# Mutating an antibody Fv against a Frankia regulatory protein

The starting design was an antibody Fv that sat across strands and neighbouring loops of a regulatory protein from Frankia. The structures and binding changes described here were all computed, and none was checked by experiment.

Target sequence: MRVIPVNETLLTNVVAVSTATPDVDLDGKPKANRDGLPVHVVQVAVTYNGDASLLKVKVAGEPPKVSVGVPVALVGLTGTQWAMTDRHGISWSAREIRPLPAAPPPAAPPAGKN

Starting design: VH: EVQLQESGPSLVKPSQTLSLTCSVTGDSVINLVLSWIRKFPGNKLEYMGYIFSEKLFKYHPSLKSRISITRDTSKNQYYLQLNSVTTEDTATYYCASNGLAVWGAGTTVTVSS VL: DIVLTQSPATLSVTPGDSVSLSCRASQSIGEYLHWYQQKSHESPRLLIKYADELVSGIPSRFSGSGSGTDFTLSINSVETEDFGMYFCQQAKEDIFTFGGGTKLEIK

Folding the sequences together gives this model.
Amino acid sequence: MRVIPVNETLLTNVVAVSTATPDVDLDGKPKANRDGLPVHVVQVAVTYNGDASLLKVKVAGEPPKVSVGVPVALVGLTGTQWAMTDRHGISWSAREIRPLPAAPPPAAPPAGKN
Amino acid sequence: EVQLQESGPSLVKPSQTLSLTCSVTGDSVINLVLSWIRKFPGNKLEYMGYIFSEKLFKYHPSLKSRISITRDTSKNQYYLQLNSVTTEDTATYYCASNGLAVWGAGTTVTVSS
Amino acid sequence: DIVLTQSPATLSVTPGDSVSLSCRASQSIGEYLHWYQQKSHESPRLLIKYADELVSGIPSRFSGSGSGTDFTLSINSVETEDFGMYFCQQAKEDIFTFGGGTKLEIK
């Protein structure tokens, strides 16, 4: 499986820590996806299992309006494995990076209480 | 809703450390990004930095040698520490969240002998 | 650092007047410009985000325009509650900067 879907609901404290900037090649030329849509990158801080991580998340089409400290939803988050002769990693993409209002209250109460 | 309240001393002597607390209600600090901003006499605002977590934070370059922004999840508080203060650090200090959409009330600190 | 220059420093008006406040950036910041109001003894209040997006709960007499380096905050028919300080802020970079402010005062 080259493109791996991520369960975004397990991520907490999902926050932009950059604006959306054009994804560029080594010559500084803007990249586009397979459909010819422009691609942008947002640095997104996330928490999983108590650990903070910084993801460089690519999104195609209209760049999201986000800046440092703005909570976001990562919609359709995927990891794409890549490998070269002596290196490998994960490239992160989302169908949408959606700005959110102030963080909502804790999740709804569990089913079956009492 | 998230509410922020700054507290700390109103008077600090030069060369001492300024220590401020931002108390949070309506959400947990583990769900927030917190910034510190100060307003000098004469209405000049300065962004001091932010904290996401103990591993991810950023400070204004001019303050980097003197500033620390931390949090305590058990007390649901953030802290600002500014070392070696001078009269130039006299200001009203604010904590803010959500990309500066939510602000505390502010606390005025005077640095004077 | 991105420097924001606000003008005028003071604007004296009568309630009912319409006004425009200017903010100029030292380099292009795209649309990443926010506007705040601060009244005496209050914390700043976000009015406009991303140059032209009115924040929920802010009266529609406030509007913003501009992109790149030149930005304008407009108040259509100033009300007595609108007097105070107005600041612009760039959100393009990781460390934000603010303009020097415009004081809106009663004539």

H: and L: mark the binder's heavy and light chains, and residues without a prefix belong to the target. Numbering is sequential along each chain, not an antibody scheme.

H:F52 lay against N13, V15, A45, V46 and A52, while H:Y50 and L:F96 met V68. H:V33 touched V15 and G69, and L:Y32 rested on T19. The backbones of H:I30 and H:G99 hydrogen-bonded to N13 and G69, respectively. K65 lay against L:Y50 and formed salt bridges with L:E31 and L:E53.

## 1. L:E31V

L:E31V left predicted binding unchanged and was not kept. Valine gave up the salt bridge to K65 and only grazed the lysine. A new bridge between H:K55 and D51 may have compensated, or the original may have contributed little.

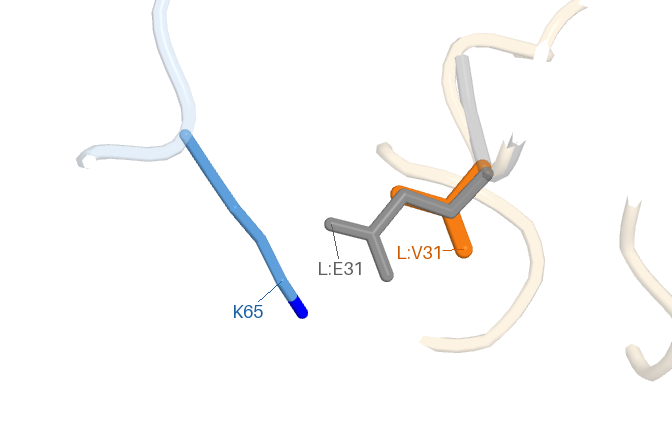
L:E31V beside K65, with the old side chain in gray, the new one in orange and the target in blue. Throughout, dashed lines are the polar contacts of just the one model drawn; a bond that most other predictions lack is treated as absent in the text.

## 2. H:N98G

With H:N98G, predicted binding improved, and this candidate became the working design. Asparagine had packed against P71, whereas glycine merely brushed G69, and H:V33 lost its packing on G69. These losses do not explain a gain. Possibly glycine's flexibility suited the loop beside the H:G99 hydrogen bond.

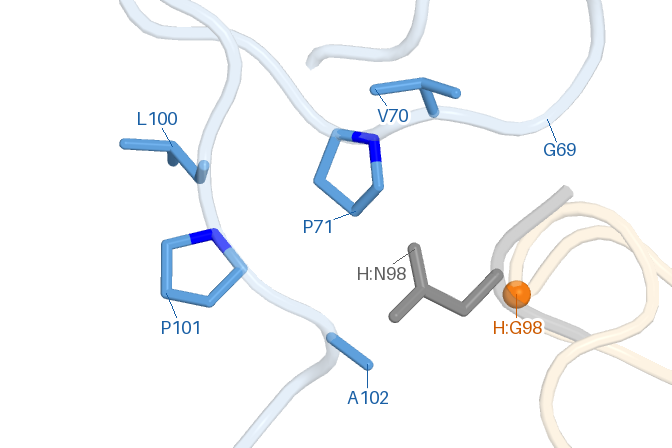
H:N98G with nearby target residues, including G69, V70 and P71.

## 3. H:F52T + L:A91L

H:F52T + L:A91L scored far below the working design and was dropped. No reliable pose emerged, so the new contacts are unknown. Threonine removed the ring covering the patch around V15 and A45, and leucine added bulk near T19 and S67. Either could have been responsible.

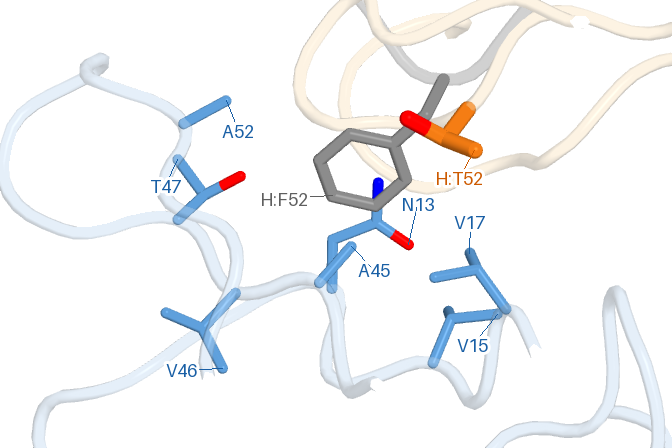
H:F52T laid onto the earlier pose, among target residues including N13, V15, A45, V46 and A52.

## 4. H:F57Y

H:F57Y made no appreciable difference to predicted binding, so phenylalanine stayed. Neither ring held a steady contact with the target, which presumably left the added hydroxyl without a partner there.

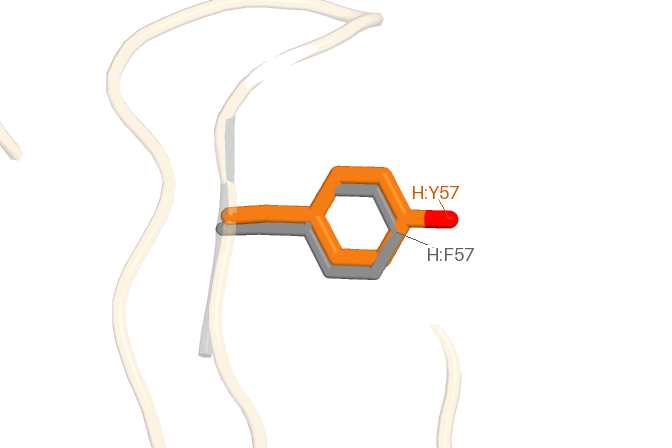
H:F57Y, with no target residue near enough to draw.

## 5. H:N31H + H:Y50V

H:N31H + H:Y50V was predicted to weaken binding greatly and was discarded. Histidine skimmed N13 just as asparagine had, but valine lost the tyrosine's contacts with V17 and V68. H:F52 picked those up and gained a backbone hydrogen bond to N13, while giving up its packing on N13 and A45. H:I30 also lost its bond to N13. This rearrangement may have been the cost, although neither mutation was isolated.

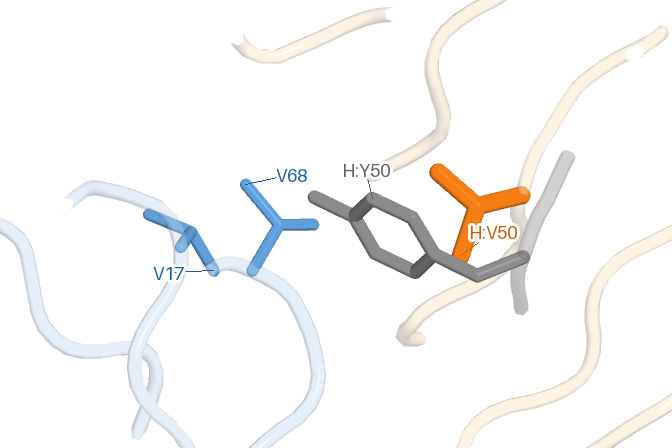
H:Y50V next to V17 and V68.

## 6. H:L32N + L:E31G

H:L32N + L:E31G scored level with the working design and was not carried forward. A light touch on N13 and a salt bridge to K65 disappeared, and the pose shifted. H:N31 now packed against N13 and hydrogen-bonded to T47, perhaps offsetting contacts that H:I30, H:V33 and H:F52 lost around N13 and V15.

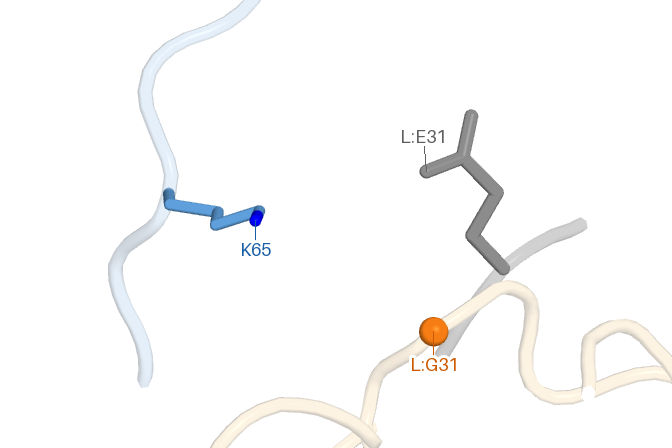
L:E31G shown with K65.

## 7. H:A101V + L:E93G

Predicted binding improved with H:A101V + L:E93G, and both mutations joined H:N98G in the working design. H:V101 lacked even the alanine's faint contact with A102, and L:G93 grazed V68 as glutamate had. The contacts offer no explanation, and the gain cannot be assigned to either mutation alone.

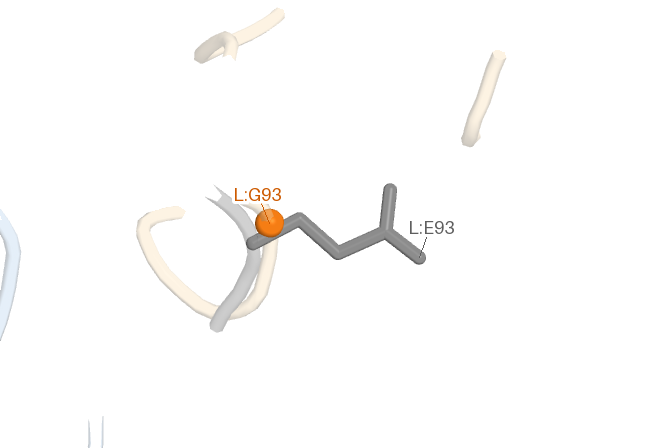
L:E93G, with no target residue within drawing range.

## 8. H:L32I + H:L56F

After H:L32I + H:L56F, predicted binding was unchanged, and so was the working design. H:I32 packed against N13 and V15 in place of the leucine's backbone hydrogen bond to N13. H:F56 lay on target L54, as leucine had. Elsewhere, packing was gained on A102 and G69, but H:I30 lost its bond to N13 and H:Y50 left V17. The exchanges may have roughly cancelled.

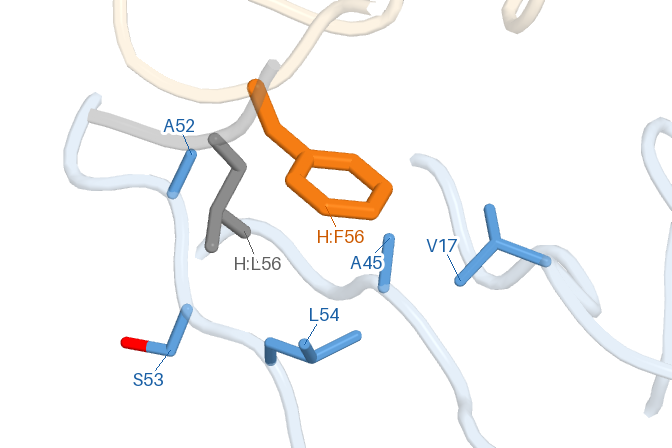
H:L56F near target residues V17, A45, A52, S53 and L54.

## 9. H:G98N + L:A91G

H:G98N + L:A91G reduced predicted binding and was set aside. The restored asparagine packed against P71 and A102, and further contacts appeared at A102 and P105, so extra contact did not mean a better prediction. L:G91 still brushed T19 and S67, though losing the methyl group may have loosened its loop. This candidate could not separate the mutations' effects.

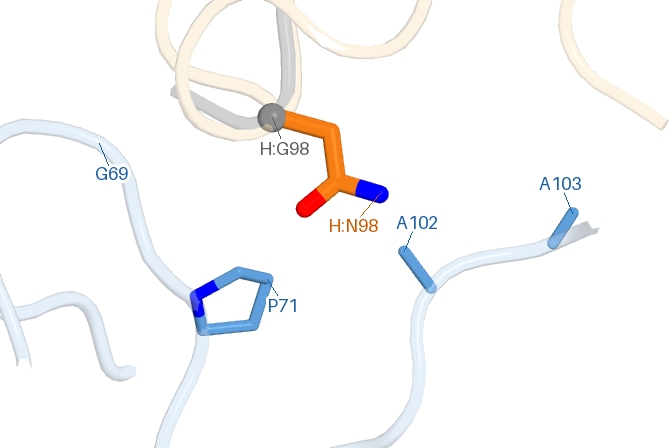
H:G98N near G69, P71, A102 and A103, with the old binder laid onto the new pose.

## 10. L:K92Y

L:K92Y scored about the same as the working design and was not adopted. Lysine and tyrosine each made only glancing contact with T19, suggesting that neither a charge nor a ring had much to do there.

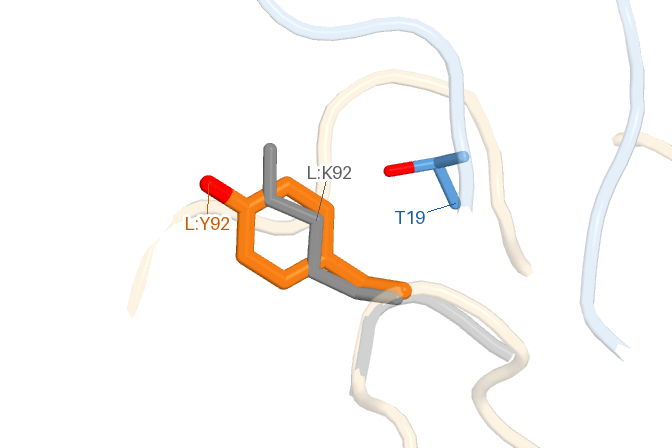
L:K92Y beside T19.

## 11. H:G98R

H:G98R sharply reduced predicted binding, and glycine was retained. Glycine had sat lightly against G69, while the arginine variant could not be placed with confidence. A long, charged side chain probably did not fit where this loop approached the target backbone.

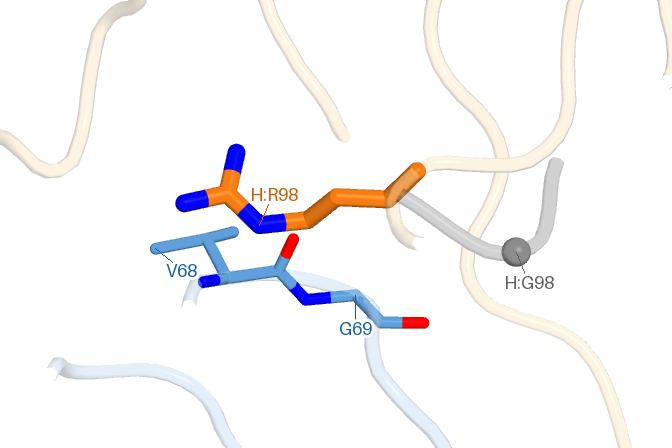
H:G98R superimposed on the earlier pose, beside V68 and G69.

## 12. L:E31G

On its own, L:E31G left predicted binding unchanged and was not kept. The salt bridge to K65 vanished with nothing in its place. Together with candidates 1 and 6, this suggested that the bridge was dispensable, as ion pairs exposed to water often are.

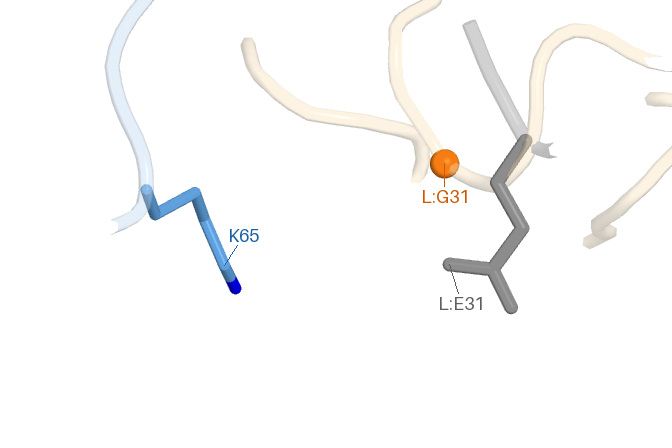
The single mutation L:E31G next to K65.

## 13. H:Y50L

H:Y50L was predicted to have no clear effect on binding, so tyrosine stayed. Packing on V17 and V68 dwindled to a slight touch on V68, while L:Y32 gained contact with S67. The ring therefore seemed inessential. The drop in candidate 5 may instead have reflected valine's shorter, beta-branched shape, the accompanying H:N31H, or both.

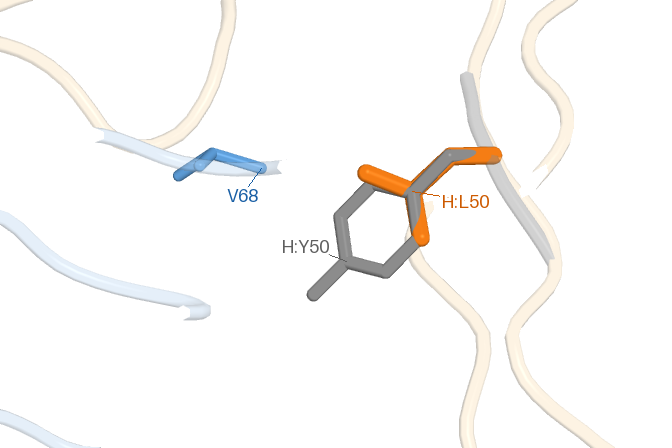
H:Y50L beside V68, with the old binder overlaid on the new pose.

## 14. L:A91L

L:A91L scored far below the working design and was rejected. Leucine, like alanine, scarcely met T19 and S67, so target contacts do not account for the drop. Its bulk may have crowded neighbouring binder loops. This mutation alone could have been enough to explain candidate 3.

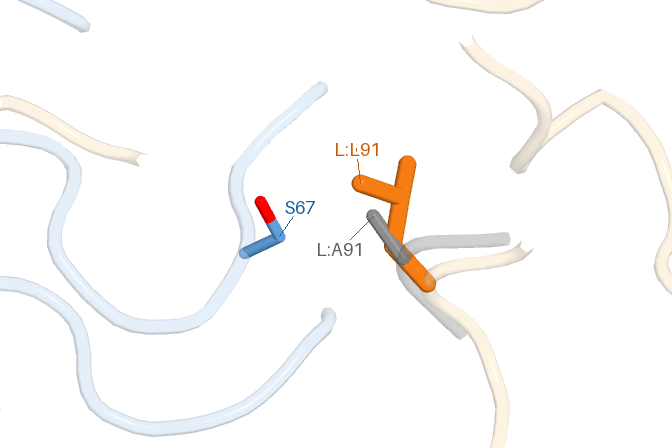
L:A91L near S67, with the old binder placed on the new pose.

## 15. H:S53M + H:G99N

Predicted binding was greatly reduced by H:S53M + H:G99N, and neither mutation was kept. Methionine packed more fully against A52, but H:N99 lost the backbone hydrogen bond to G69 and only skimmed V68 through P71. Contacts with N13, V17 and V46 were also lost, despite new ones at N13, V66 and G69. A side chain at H:99 plausibly held the backbones apart, though H:S53M may have contributed.

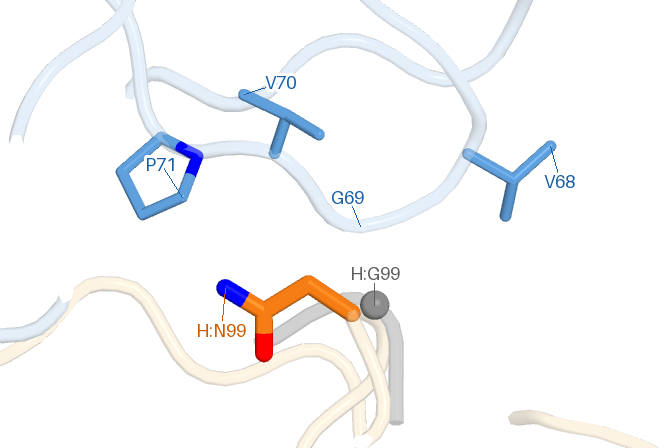
H:G99N alongside V68, G69, V70 and P71.

## 16. H:F52L

H:F52L was predicted to weaken binding, so phenylalanine remained. Leucine still reached V15 and A45 but no longer N13, V46 or A52. H:L32 also lost its hydrogen bond to N13, and H:Y50 its packing on V17. Hydrophobicity alone was apparently insufficient, and the broad, flat ring seemed to cover this patch better.

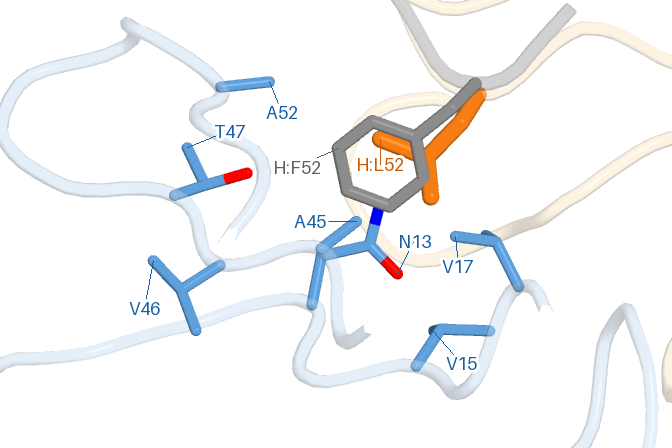
H:F52L among target residues including N13, V15, A45, V46 and A52.

## 17. H:G99W + L:A91Q

H:G99W + L:A91Q scored far below the working design and was dropped. The pose was too uncertain to read contacts from. Both mutations enlarged small residues, one bonded to G69 and the other close to T19 and S67, so crowding at either site was plausible.

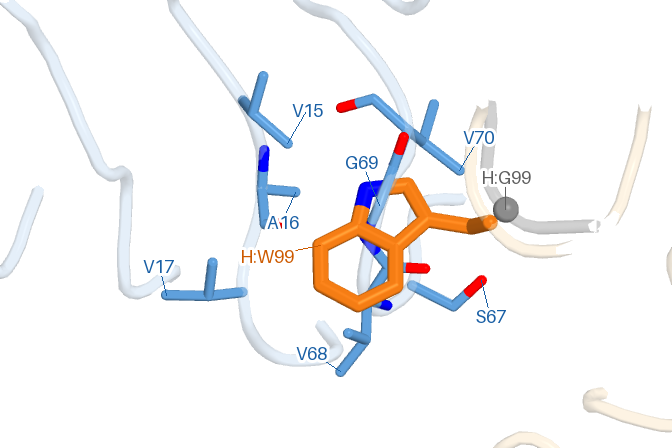
H:G99W laid onto the earlier pose, near V15 to V17 and S67 to V70.

## 18. H:G98N

By itself, H:G98N left predicted binding about unchanged, and the working design kept glycine. Both residues only brushed G69. This pointed to L:A91G, alone or in combination, as the likelier cause of the loss in candidate 9. It also suggested that glycine's advantage in candidate 2 was not robust or depended on the surrounding sequence.

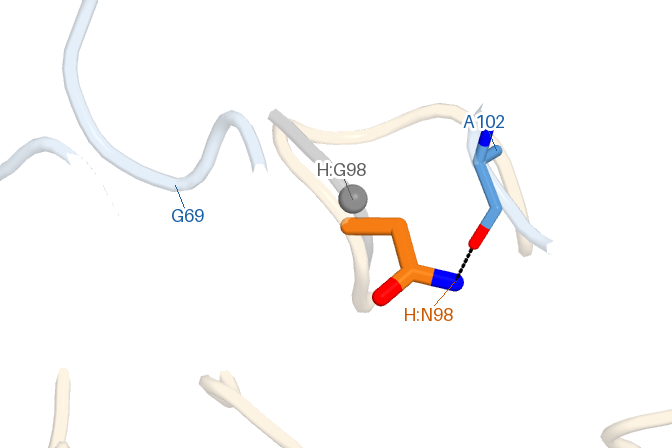
H:G98N with G69 and A102.

## The final design and what this target wants

The best design overall was candidate 7, carrying H:N98G + H:A101V + L:E93G. It scored above the starting design, and its interface was modelled with confidence.

Final design: VH: EVQLQESGPSLVKPSQTLSLTCSVTGDSVINLVLSWIRKFPGNKLEYMGYIFSEKLFKYHPSLKSRISITRDTSKNQYYLQLNSVTTEDTATYYCASGGLVVWGAGTTVTVSS VL: DIVLTQSPATLSVTPGDSVSLSCRASQSIGEYLHWYQQKSHESPRLLIKYADELVSGIPSRFSGSGSGTDFTLSINSVETEDFGMYFCQQAKGDIFTFGGGTKLEIK

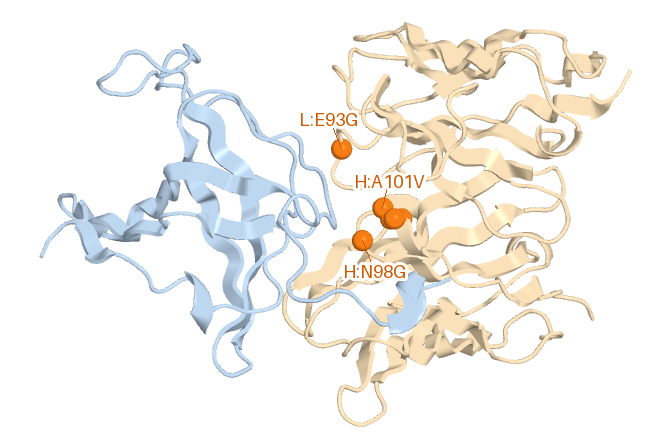
The final complex, with the target in pale blue, the binder in pale orange and the side chains changed by H:N98G + H:A101V + L:E93G as orange spheres.

The predictions favored an aromatic ring at H:52, spread over the largely nonpolar patch of V15, A45, V46 and A52. They also appeared to favor glycine at H:99, bonded backbone to backbone with G69, although that position was only changed in pairs. Around these, the final interface held N13 through the H:I30 and H:L32 backbones, V68 through H:Y50 and L:F96, and K65 through L:E31, L:Y50 and L:E53.

Small residues mattered even where they hardly met the target. Alanine was preferred at L:91, and glycine at H:98, where asparagine was tolerated in the final background. H:V101 and L:G93 were favored as a pair, for no visible reason. Substitutions at L:31, L:92 and H:57 were neutral, as was leucine at H:50.

The changes to avoid, by these predictions, were shrinking H:F52 and adding bulk at L:91, H:98 or H:99. Glycine at L:91 and valine at H:50 remained suspect, since each appeared only in a pair that reduced predicted binding.